Q: The target is a thioesterase from the Bacteroidota/Chlorobiota group: MQTYSKTFEVKWADMDPNRHMRHSVYNDYAAQTRVGMFSDFDLSITEIGRLGFGPVLFREETQFLREINLLETIRVTCALTTMRRDGSRWSFQHEIFKGGENSIKAAQINVDGAWLDLNCRKLGVPTPELQKVMNRFPKTSNYEWLPDKT
The starting binder is an antibody Fv: VH: QVQLQQSGPRLVRPSQTLSLTCAISGDSVDSDDYYWSWIRQSPSRGLEWLGRTLQKGREDDDYAVSVKSRITVNPDTSRNQFTLQLNSVTPEDTALYYCAREVLDYTSKAFYFDYWGQGTLVTVSS VL: QSALTQPASVSGSPGQSITISCTGTSSDVGKKYFYSWYQQHPDKAPKVLLYEASRRASGVSSRFSGSKSGNTASLTISGLQAEDQADYHCSSRTYSTPPVFGGGTKLTVL

Backbone model:
């Protein structure tokens, strides 16, 4: 229970014709939660850009377990599953819960990413300042360090 | 009911290692819900958080900067306890040492210490 | 915040309300600080009273309340009782930094 989360009320615009959340929207809520966690940990999008970096994703994997209906309240979690010690590669897990007090897991999302150096437009090693904040993010119970690059 | 019981020496010589133990009942040291921390208290510094049981991926952030070069906090799941080791002590490390269960819930924004040990007064002198 | 300042002592009479302040060093606009408060009787471990500046921990009397404005958190004890005589400690942290404690305030009930 040591995970970061945000709560959302699902909107009409999120629905498909069957009045279920569209598959593409799940990752939108995951991304919003992830950006929110960065911001709460003092790494706003503005601050990350000032440091000369931007996050990029290589892979998203979504498991759809239960349908999410119009006007439901959902809780979306965010935690690190892996990271390289220099912070250059990382993965997050998101879980989406519905049902309020009788919380039901509706989806699981795993994302793999890295830092883009905005000056040279290549993947790079983030500043020590950025690395230290990343190290403080909540982690899954099965968290593993990625091997060092070499 | 959760209880924390401390043990360890009350007198330590300068330059030696201070070692304290905190035994847990009513909960598990390897619980995913809580961290296990050491906090000390002295007249000159008041309460001072020292560190917590390490989480994979947080080693540098689980210890206070003032002591991170000298401190280790280790869980022992077989005995359901955790330990403090503080190396190279000086008289400035003389304090009343507490172990505590740390609540760190980022969702509910609950950040506090809810169960504390009885305290161990450790004197560092020749 | 790197340091928290509390008054060294405060006093009040039974039935009165008193307020203890906890002020951080100047800090950055936009940072979120989370405050907690602890009561400590002589020769006892601290006991948590409040978290998130104003929320009471389980089993804590409604006589204890808290607030925060700017870089200052406040603990208010209403209907002061003799057993409220104790030391009171504040603590603060952000999402990403470890907790820091204030120097403590001795409350005397006259």
């Amino acid at each position: 229970m040591q995970t970061y989360s945000k709560t959302f009320e699902v909107k009409w615009a999120d629905m498909d014709p069957n009045r279920h959340m569209r598959h593409s929207v799940y990752n939108d809520y995951a991304a919003q939660t992830r950006v929110g966690m960065f911001s709460d940990f003092d790494l706003s999008i503005t601050e990350i850009g000032r440091l000369g970096f931007g996050p990029v994703l290589f892979r998203e994997e979504t498991q759809f377990l239960r349908e999410i209906n119009l006007l439901e309240t959902i809780r979306v979690t965010c935690a690190l599953t892996t990271m390289r010690r220099d912070g250059s590669r990382w993965s997050f897990q998101h879980e989406i819960f519905k049902g309020g007090e009788n919380s039901i897991k509706a989806a699981q999302i795993n994302v793999d990413g890295a830092w883009l150096d905005l000056n040279c437009r290549k993947l790079g090693v983030p500043t020590p300042e950025l690395q230290k904040v990343m190290n403080r993010f909540p982690k899954t119970s099965n968290y593993e360090w990625l091997p060092d690059k070499t | 009911q959760v209880q924390l019981q401390q043990s360890g020496p009350r007198l330590v010589r300068p330059s030696q290692t201070l070692s304290l133990t905190c035994a847990i009942s009513g909960d598990s040291v390897d619980s995913d819900d809580y961290y296990w921390s050491w906090i000390r208290q002295s007249p000159s510094r008041g309460l001072e958080w020292l560190g917590r049981t390490l989480q994979k991926g947080r080693e540098d952030d689980d210890y206070a900067v003032s002591v991170k070069s000298r401190i280790t906090v280790n869980p022992d799941t077989s005995r359901n306890q955790f330990t403090l080791q503080l190396n190279s002590v000086t008289p400035e490390d003389t304090a009343l040492y507490y172990c505590a269960r740390e609540v760190l819930d980022y969702t509910s924004k609950a950040f506090y210490f809810d169960y504390w040990g009885q305290g161990t007064l450790v004197t560092v002198s020749s | 915040q790197s340091a928290l300042t509390q008054p060294a002592s405060v006093s009040g009479s039974p039935g009165q309300s008193i307020t203890i302040s906890c002020t951080g060093t100047s800090s950055d606009v936009g940072k979120k600080y989370f405050y907690s408060w602890y009561q400590q009787h002589p020769d006892k471990a601290p006991k948590v009273l409040l978290y998130e500046a104003s929320r009471r921990a389980s089993g804590v009397s409604s006589r204890f309340s808290g607030s925060k404005s700017g870089n200052t958190a406040s603990l208010t004890i209403s209907g002061l009782q003799a057993e409220d005589q104790a030391d009171y400690h504040c603590s603060s942290r952000t999402y990403s930094t470890p907790p820091v404690f204030g120097g403590g305030t001795k409350l005397t009930v006259l």
Where do they meet?

A: Heavy CDR-H1 and CDR-H3 meet the target's N-terminus, while CDR-H2 lies along its Arg136 to Glu144 stretch. Heavy Tyr106, light Tyr95 and light Ser96 gather around target Phe41. Binder residues are always marked heavy or light here, and numbering is sequential along each chain. All structures and outcomes are model predictions, so experiments might disagree.

Q: Does heavy R58E with light Y95H make a weaker or stronger partner?

A: Weaker, by prediction, so the start remains the baseline. Heavy Arg58 hydrogen-bonds to the Phe137 backbone and rests against Lys139 despite their like charges. Glutamate only grazes that region, and neighbouring salt bridges to Arg136 and Glu144 disappear. Light His95 keeps the tyrosine's contacts with Asp40 and Phe41, but neither mutation's effect is isolated.

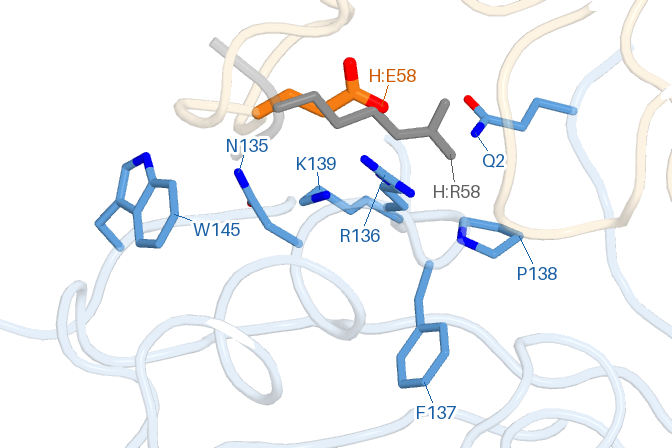
Heavy R58E is shown near target Asn135, Phe137 and Lys139, with the old side chain gray, the new one orange and target residues blue. Each close-up shows one of several predicted models, with close polar atoms joined by dashes; some don't hold up in repeat predictions, and the text doesn't count them.

Q: Is heavy Y35S a favourable change?

A: It is predicted to be neutral, and the baseline stays. Heavy Tyr35 lies against Gln2, whereas serine hydrogen-bonds to it. Elsewhere, heavy Glu59 gains a salt bridge to Arg85 and heavy Lys56 loses one to Glu144, so the exchanges may cancel.

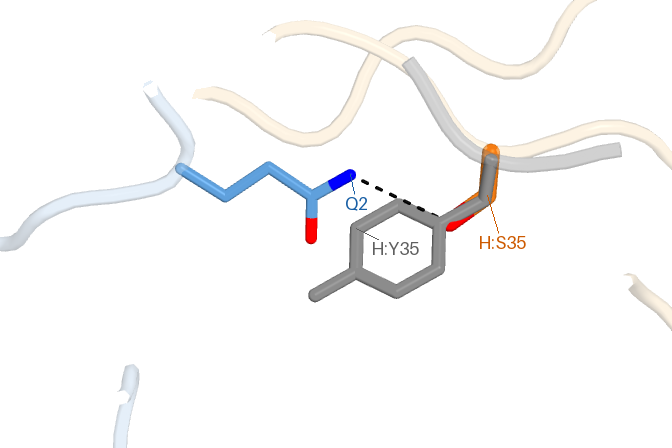
Heavy Y35S is shown with target Gln2.

Q: How do heavy L104N and T107N affect recognition?

A: Predicted recognition improves, and this mutant becomes the baseline. Heavy Asn104 brushes Met1 and Gln2, where leucine brushed only Gln2. Heavy Asn107 keeps threonine's hydrogen bonds to Ser5 but loses its packing there and its bond to the Thr3 backbone. Heavy Arg58 gains a bond to the Asn135 backbone, while heavy Asp61 loses its Arg136 salt bridge. These mixed changes single out neither mutation.

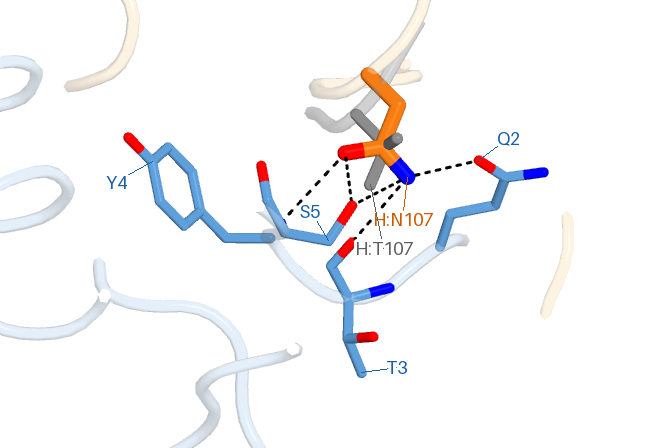
Heavy T107N is shown beside target Gln2 through Ser5.

Q: On this baseline, is the heavy Y35S mutant weaker or stronger?

A: Weaker, the model suggests, so it is dropped. Heavy Tyr35 now has no steady target contact, and serine again bonds to Gln2. Heavy Asp61 regains its salt bridge, but heavy Arg58 loses its bond to Asn135. The ring may support the surrounding loops in a way that matters more in this background.

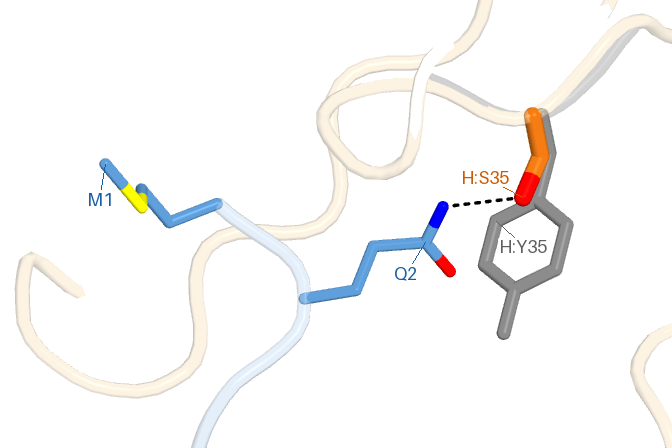
Heavy Y35S is shown with target Met1 and Gln2.

Q: Would heavy D32S favour binding?

A: The prediction is neutral, so the aspartate stays. It only skims Met1 and Gln2, while heavy Ser32 hydrogen-bonds to both through its backbone. Heavy Arg58 loses its hold on Asn135, possibly offsetting that gain.

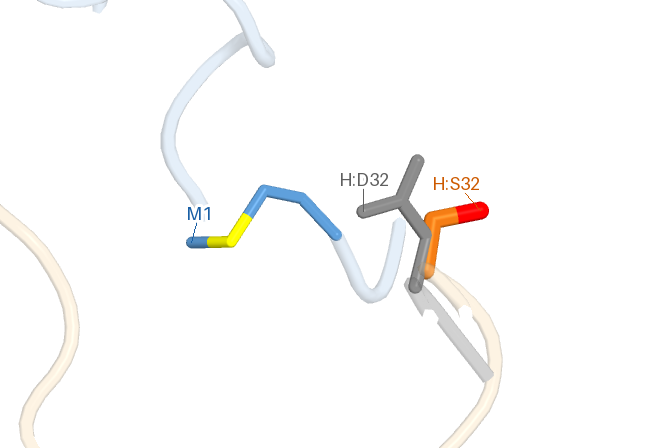
Heavy D32S is shown with target Met1.

Q: What does heavy Y34V do to recognition?

A: Modelled recognition looks essentially the same, and the baseline stands. The tyrosine has no lasting target contact, and valine scarcely reaches Gln2. Heavy Asp32 gains packing on Met1 as heavy Arg58 loses it on Asn135. This ring seems to contribute little here.

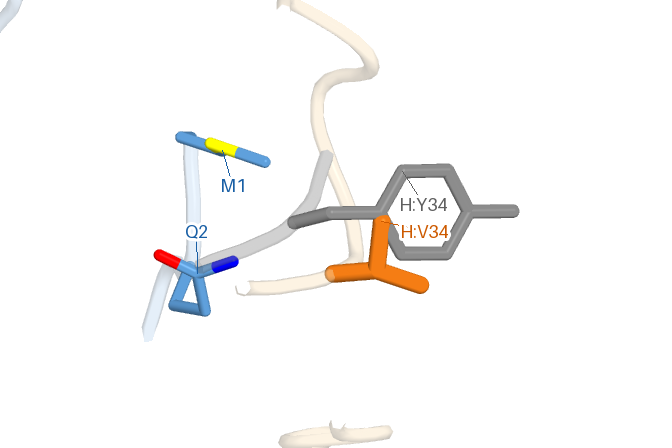
Heavy Y34V is shown near target Met1 and Gln2.

Q: Do heavy D32R and G57K give a weaker or stronger partner?

A: A weaker one is predicted, so neither is kept. Heavy Arg32 trades faint N-terminal contacts for packing on Ser141. Heavy Lys57 forms a salt bridge with Glu144, where glycine only grazed the surface, but heavy Arg58 loses packing on Asn135. Replacing a flexible glycine might strain the loop, though either mutation could be responsible.

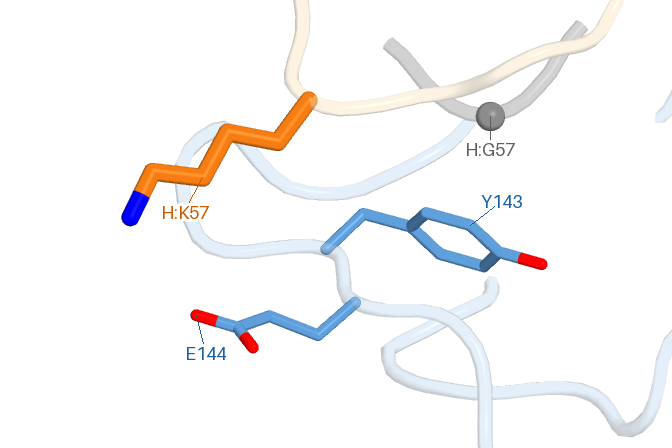
Heavy G57K is shown near target Tyr143 and Glu144, with the old binder laid onto the new pose.

Q: Is heavy Y106A with light S96I favourable?

A: No, it is predicted to be strongly unfavourable and is discarded. Heavy Tyr106 nestles against Tyr4, Phe41 and Pro138, a hydrophobic patch that alanine is probably too small to cover. Light Ser96 touches Phe41 and bonds to Arg136 through its own backbone, and isoleucine might crowd that spot. The mutant has no reliable pose in which to check either idea.

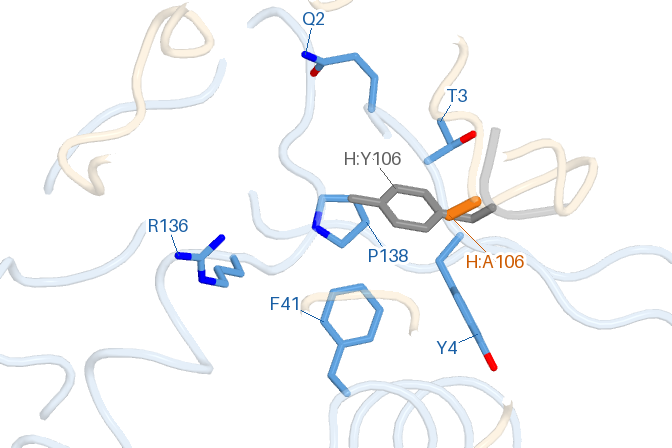
Heavy Y106A is shown with target Tyr4, Phe41 and Pro138.

Q: How does heavy K56W affect recognition?

A: Predicted recognition suffers, so lysine stays. It lies against Tyr143 and bonds to that residue's backbone. Tryptophan contacts Lys139 and Tyr143 and makes a backbone bond to Trp145, but the Tyr143 bond goes. Heavy Arg58 also loses contacts with Asn135 and Arg136, suggesting that the bulky ring unsettles its neighbour.

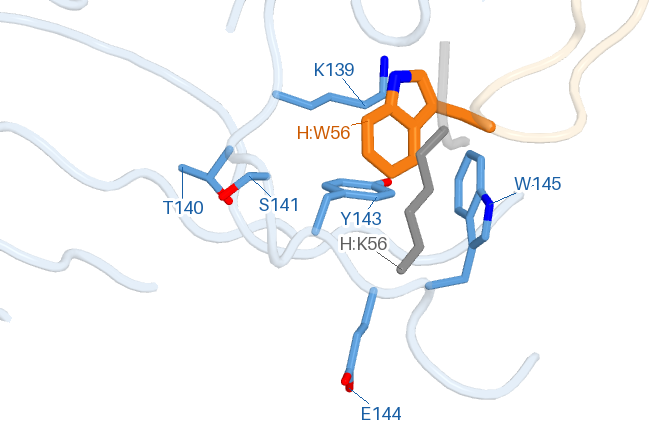
Heavy K56W is shown with target Lys139, Tyr143 and Trp145.

Q: Is the mutant with heavy D33S and Y106A weaker or stronger?

A: Far weaker, by prediction, and the baseline holds. Heavy Asp33 only brushes Met1, whereas heavy Tyr106 covers the hydrophobic patch. The mutant cannot be placed with confidence. Both alanine mutants point to the lost ring, although each carries another mutation.

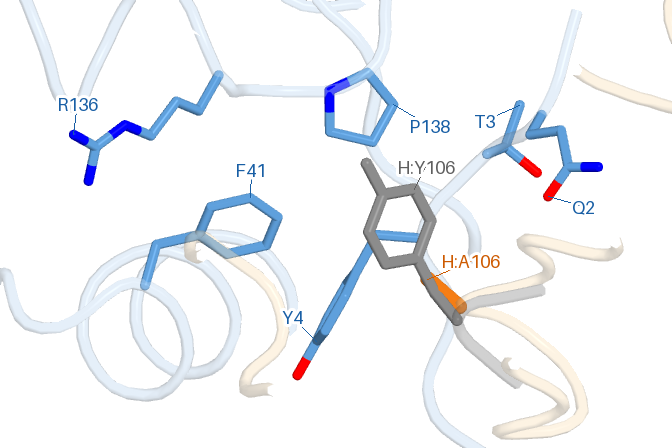
Heavy Y106A is shown among target Thr3, Tyr4, Phe41 and Pro138.

Q: Does heavy D61F count as favourable?

A: Yes, it is predicted to be favourable and joins the baseline. Heavy Asp61 holds Arg136 only through a backbone hydrogen bond at this stage, while phenylalanine packs against it. Aromatic rings pair well with arginine's flat, charged group, which may explain the gain. Heavy Gln55 and heavy Lys56 also gain bonds to Lys139, and heavy Arg58 sheds close like-charge approaches to Arg136 and Lys139, though it loses its Asn135 bond.

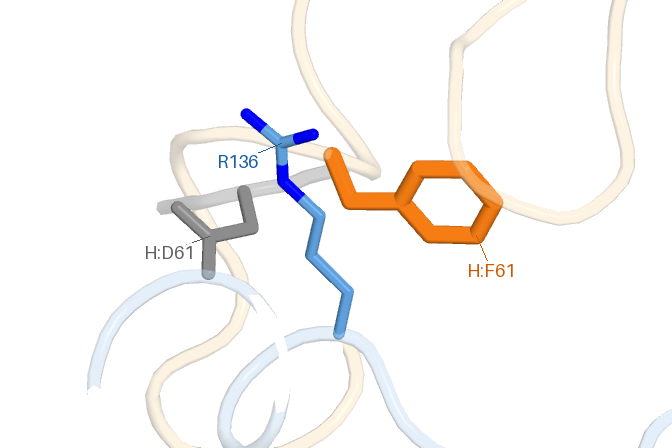
Heavy D61F is shown with target Arg136, with the old binder laid onto the new pose.

Q: What happens to recognition with heavy D60E and light Y95K?

A: It suffers greatly in the prediction, so neither carries forward. Heavy Asp60 has no steady target contact, while light Tyr95 rests on Asp40 and Phe41. Lysine may replace that ring poorly despite the nearby acid, but the paired mutations and lack of a dependable pose leave the cause open.

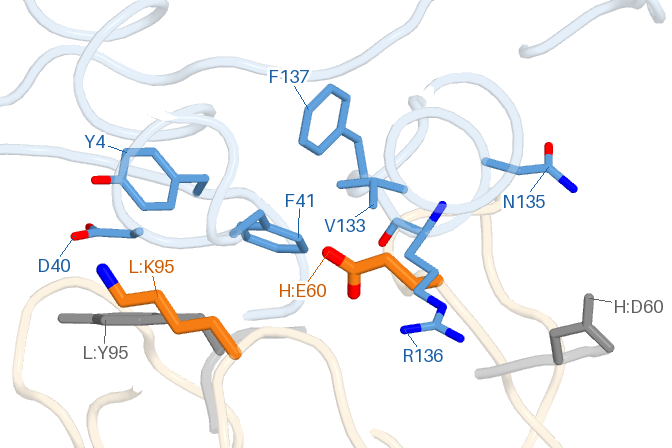
Light Y95K and heavy D60E are shown with target Asp40, Phe41 and Arg136, with the mutant laid onto the earlier design's pose.

Q: Does light Y95N alone make a weaker or stronger partner?

A: A far weaker one is predicted, and tyrosine stays. Asparagine still touches Phe41 and swaps packing on Asp40 for a bond to its backbone. However, the pose shifts, and backbone bonds from heavy Asp33 to Met1 and heavy Lys56 to Lys139 are lost. The broad ring probably helps seat the whole antibody.

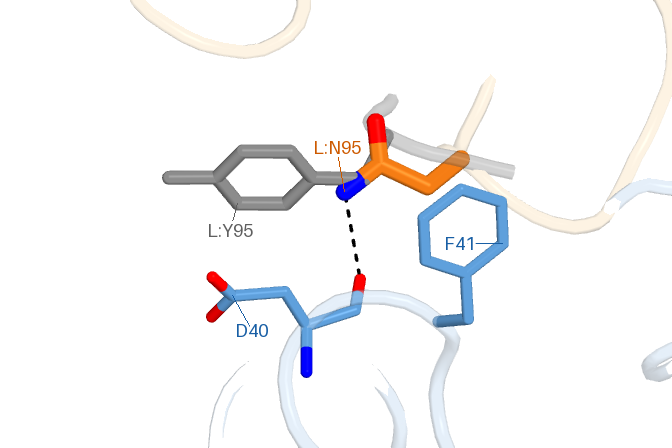
Light Y95N is shown with target Asp40 and Phe41.

Q: Are heavy Q55E and Y106H favourable together?

A: No, the prediction is strongly unfavourable, and both are dropped. Heavy Gln55 lies against Lys139 and bonds to its backbone, while heavy Tyr106 covers Thr3, Tyr4, Phe41 and Pro138. No trustworthy pose emerges for the mutant. Glutamate lacks glutamine's hydrogen-bond donor, and histidine is smaller and more polar than tyrosine, so either could contribute.

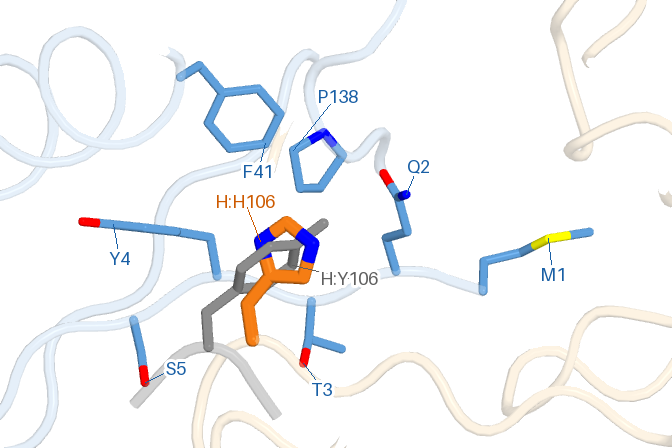
Heavy Y106H is shown with target Thr3, Tyr4, Phe41 and Pro138.

Q: How does recognition respond to heavy Q55F with light S96F?

A: It is predicted to suffer severely, leaving the baseline unchanged. Phenylalanine cannot make heavy Gln55's side-chain bond to Lys139, and it may be too large where light Ser96 meets Phe41 and Arg136. Both are inferences, since the mutant's placement is uncertain.

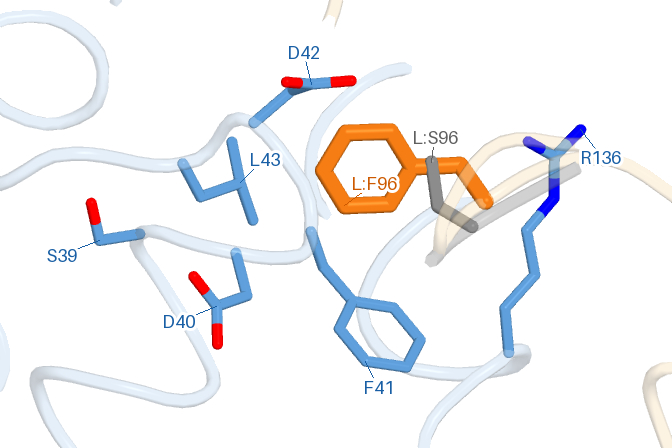
Light S96F is shown near target Asp40, Phe41 and Arg136, with the mutant laid onto the earlier design's pose.

Q: Is heavy N107Y with light Y95M a weaker or stronger partner?

A: Weaker, the model indicates, so it is not kept. In this baseline, heavy Asn107 lies along Ser5 and Lys6 and bonds to Thr7's backbone and side chain. Tyrosine retains only the side-chain bond. Light Met95 preserves packing on Asp40 and Phe41, and heavy Lys109 gains a salt bridge to Asp40, but bonds to Met1 and Lys139 disappear elsewhere. The two mutations' effects cannot be separated.

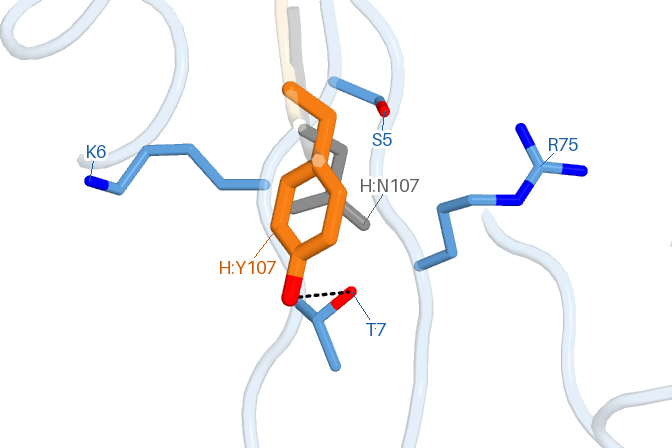
Heavy N107Y is shown with target Ser5, Lys6, Thr7 and Arg75.

Q: Which design is best overall?

A: The one carrying heavy L104N, T107N and D61F. It is predicted to bind far better than the start, with a confidently modelled interface. Its sequence is: VH: QVQLQQSGPRLVRPSQTLSLTCAISGDSVDSDDYYWSWIRQSPSRGLEWLGRTLQKGREDFDYAVSVKSRITVNPDTSRNQFTLQLNSVTPEDTALYYCAREVNDYNSKAFYFDYWGQGTLVTVSS VL: QSALTQPASVSGSPGQSITISCTGTSSDVGKKYFYSWYQQHPDKAPKVLLYEASRRASGVSSRFSGSKSGNTASLTISGLQAEDQADYHCSSRTYSTPPVFGGGTKLTVL

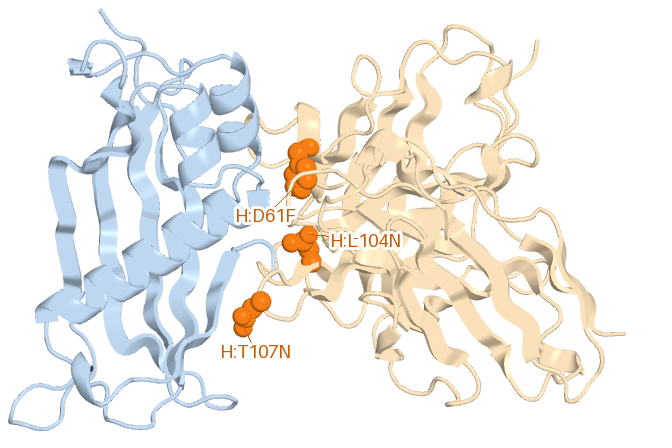
The whole final complex is shown with the target pale blue, the binder pale orange and side chains that differ from the start as orange spheres.

Q: What does this target want from a binder?

A: The predictions favour broad aromatic side chains around target Phe41, supplied by light Tyr95 and heavy Tyr106, with small light Ser96 alongside. The evidence is most direct for light Tyr95, since the other two change only in double mutants. Another aromatic, heavy Phe61, is favoured over aspartate against Arg136.

Around these rings, the predictions favour polar side chains that reach the target's backbone: heavy Gln55, Lys56 and Arg58 along the target's Arg136 to Tyr143 stretch, and heavy Asn107 on its N-terminal strand. Heavy Asn104 and CDR-H1 hold Met1 and Gln2 mainly through their own backbones, and the two asparagines are supported only as a pair.

The predictions argue against shrinking the tyrosines around Phe41, adding bulk at heavy Lys56 and, less certainly, enlarging heavy Gly57 or light Ser96. They also caution against choosing by charge or by a new hydrogen bond alone, because a local gain often comes with lost contacts elsewhere.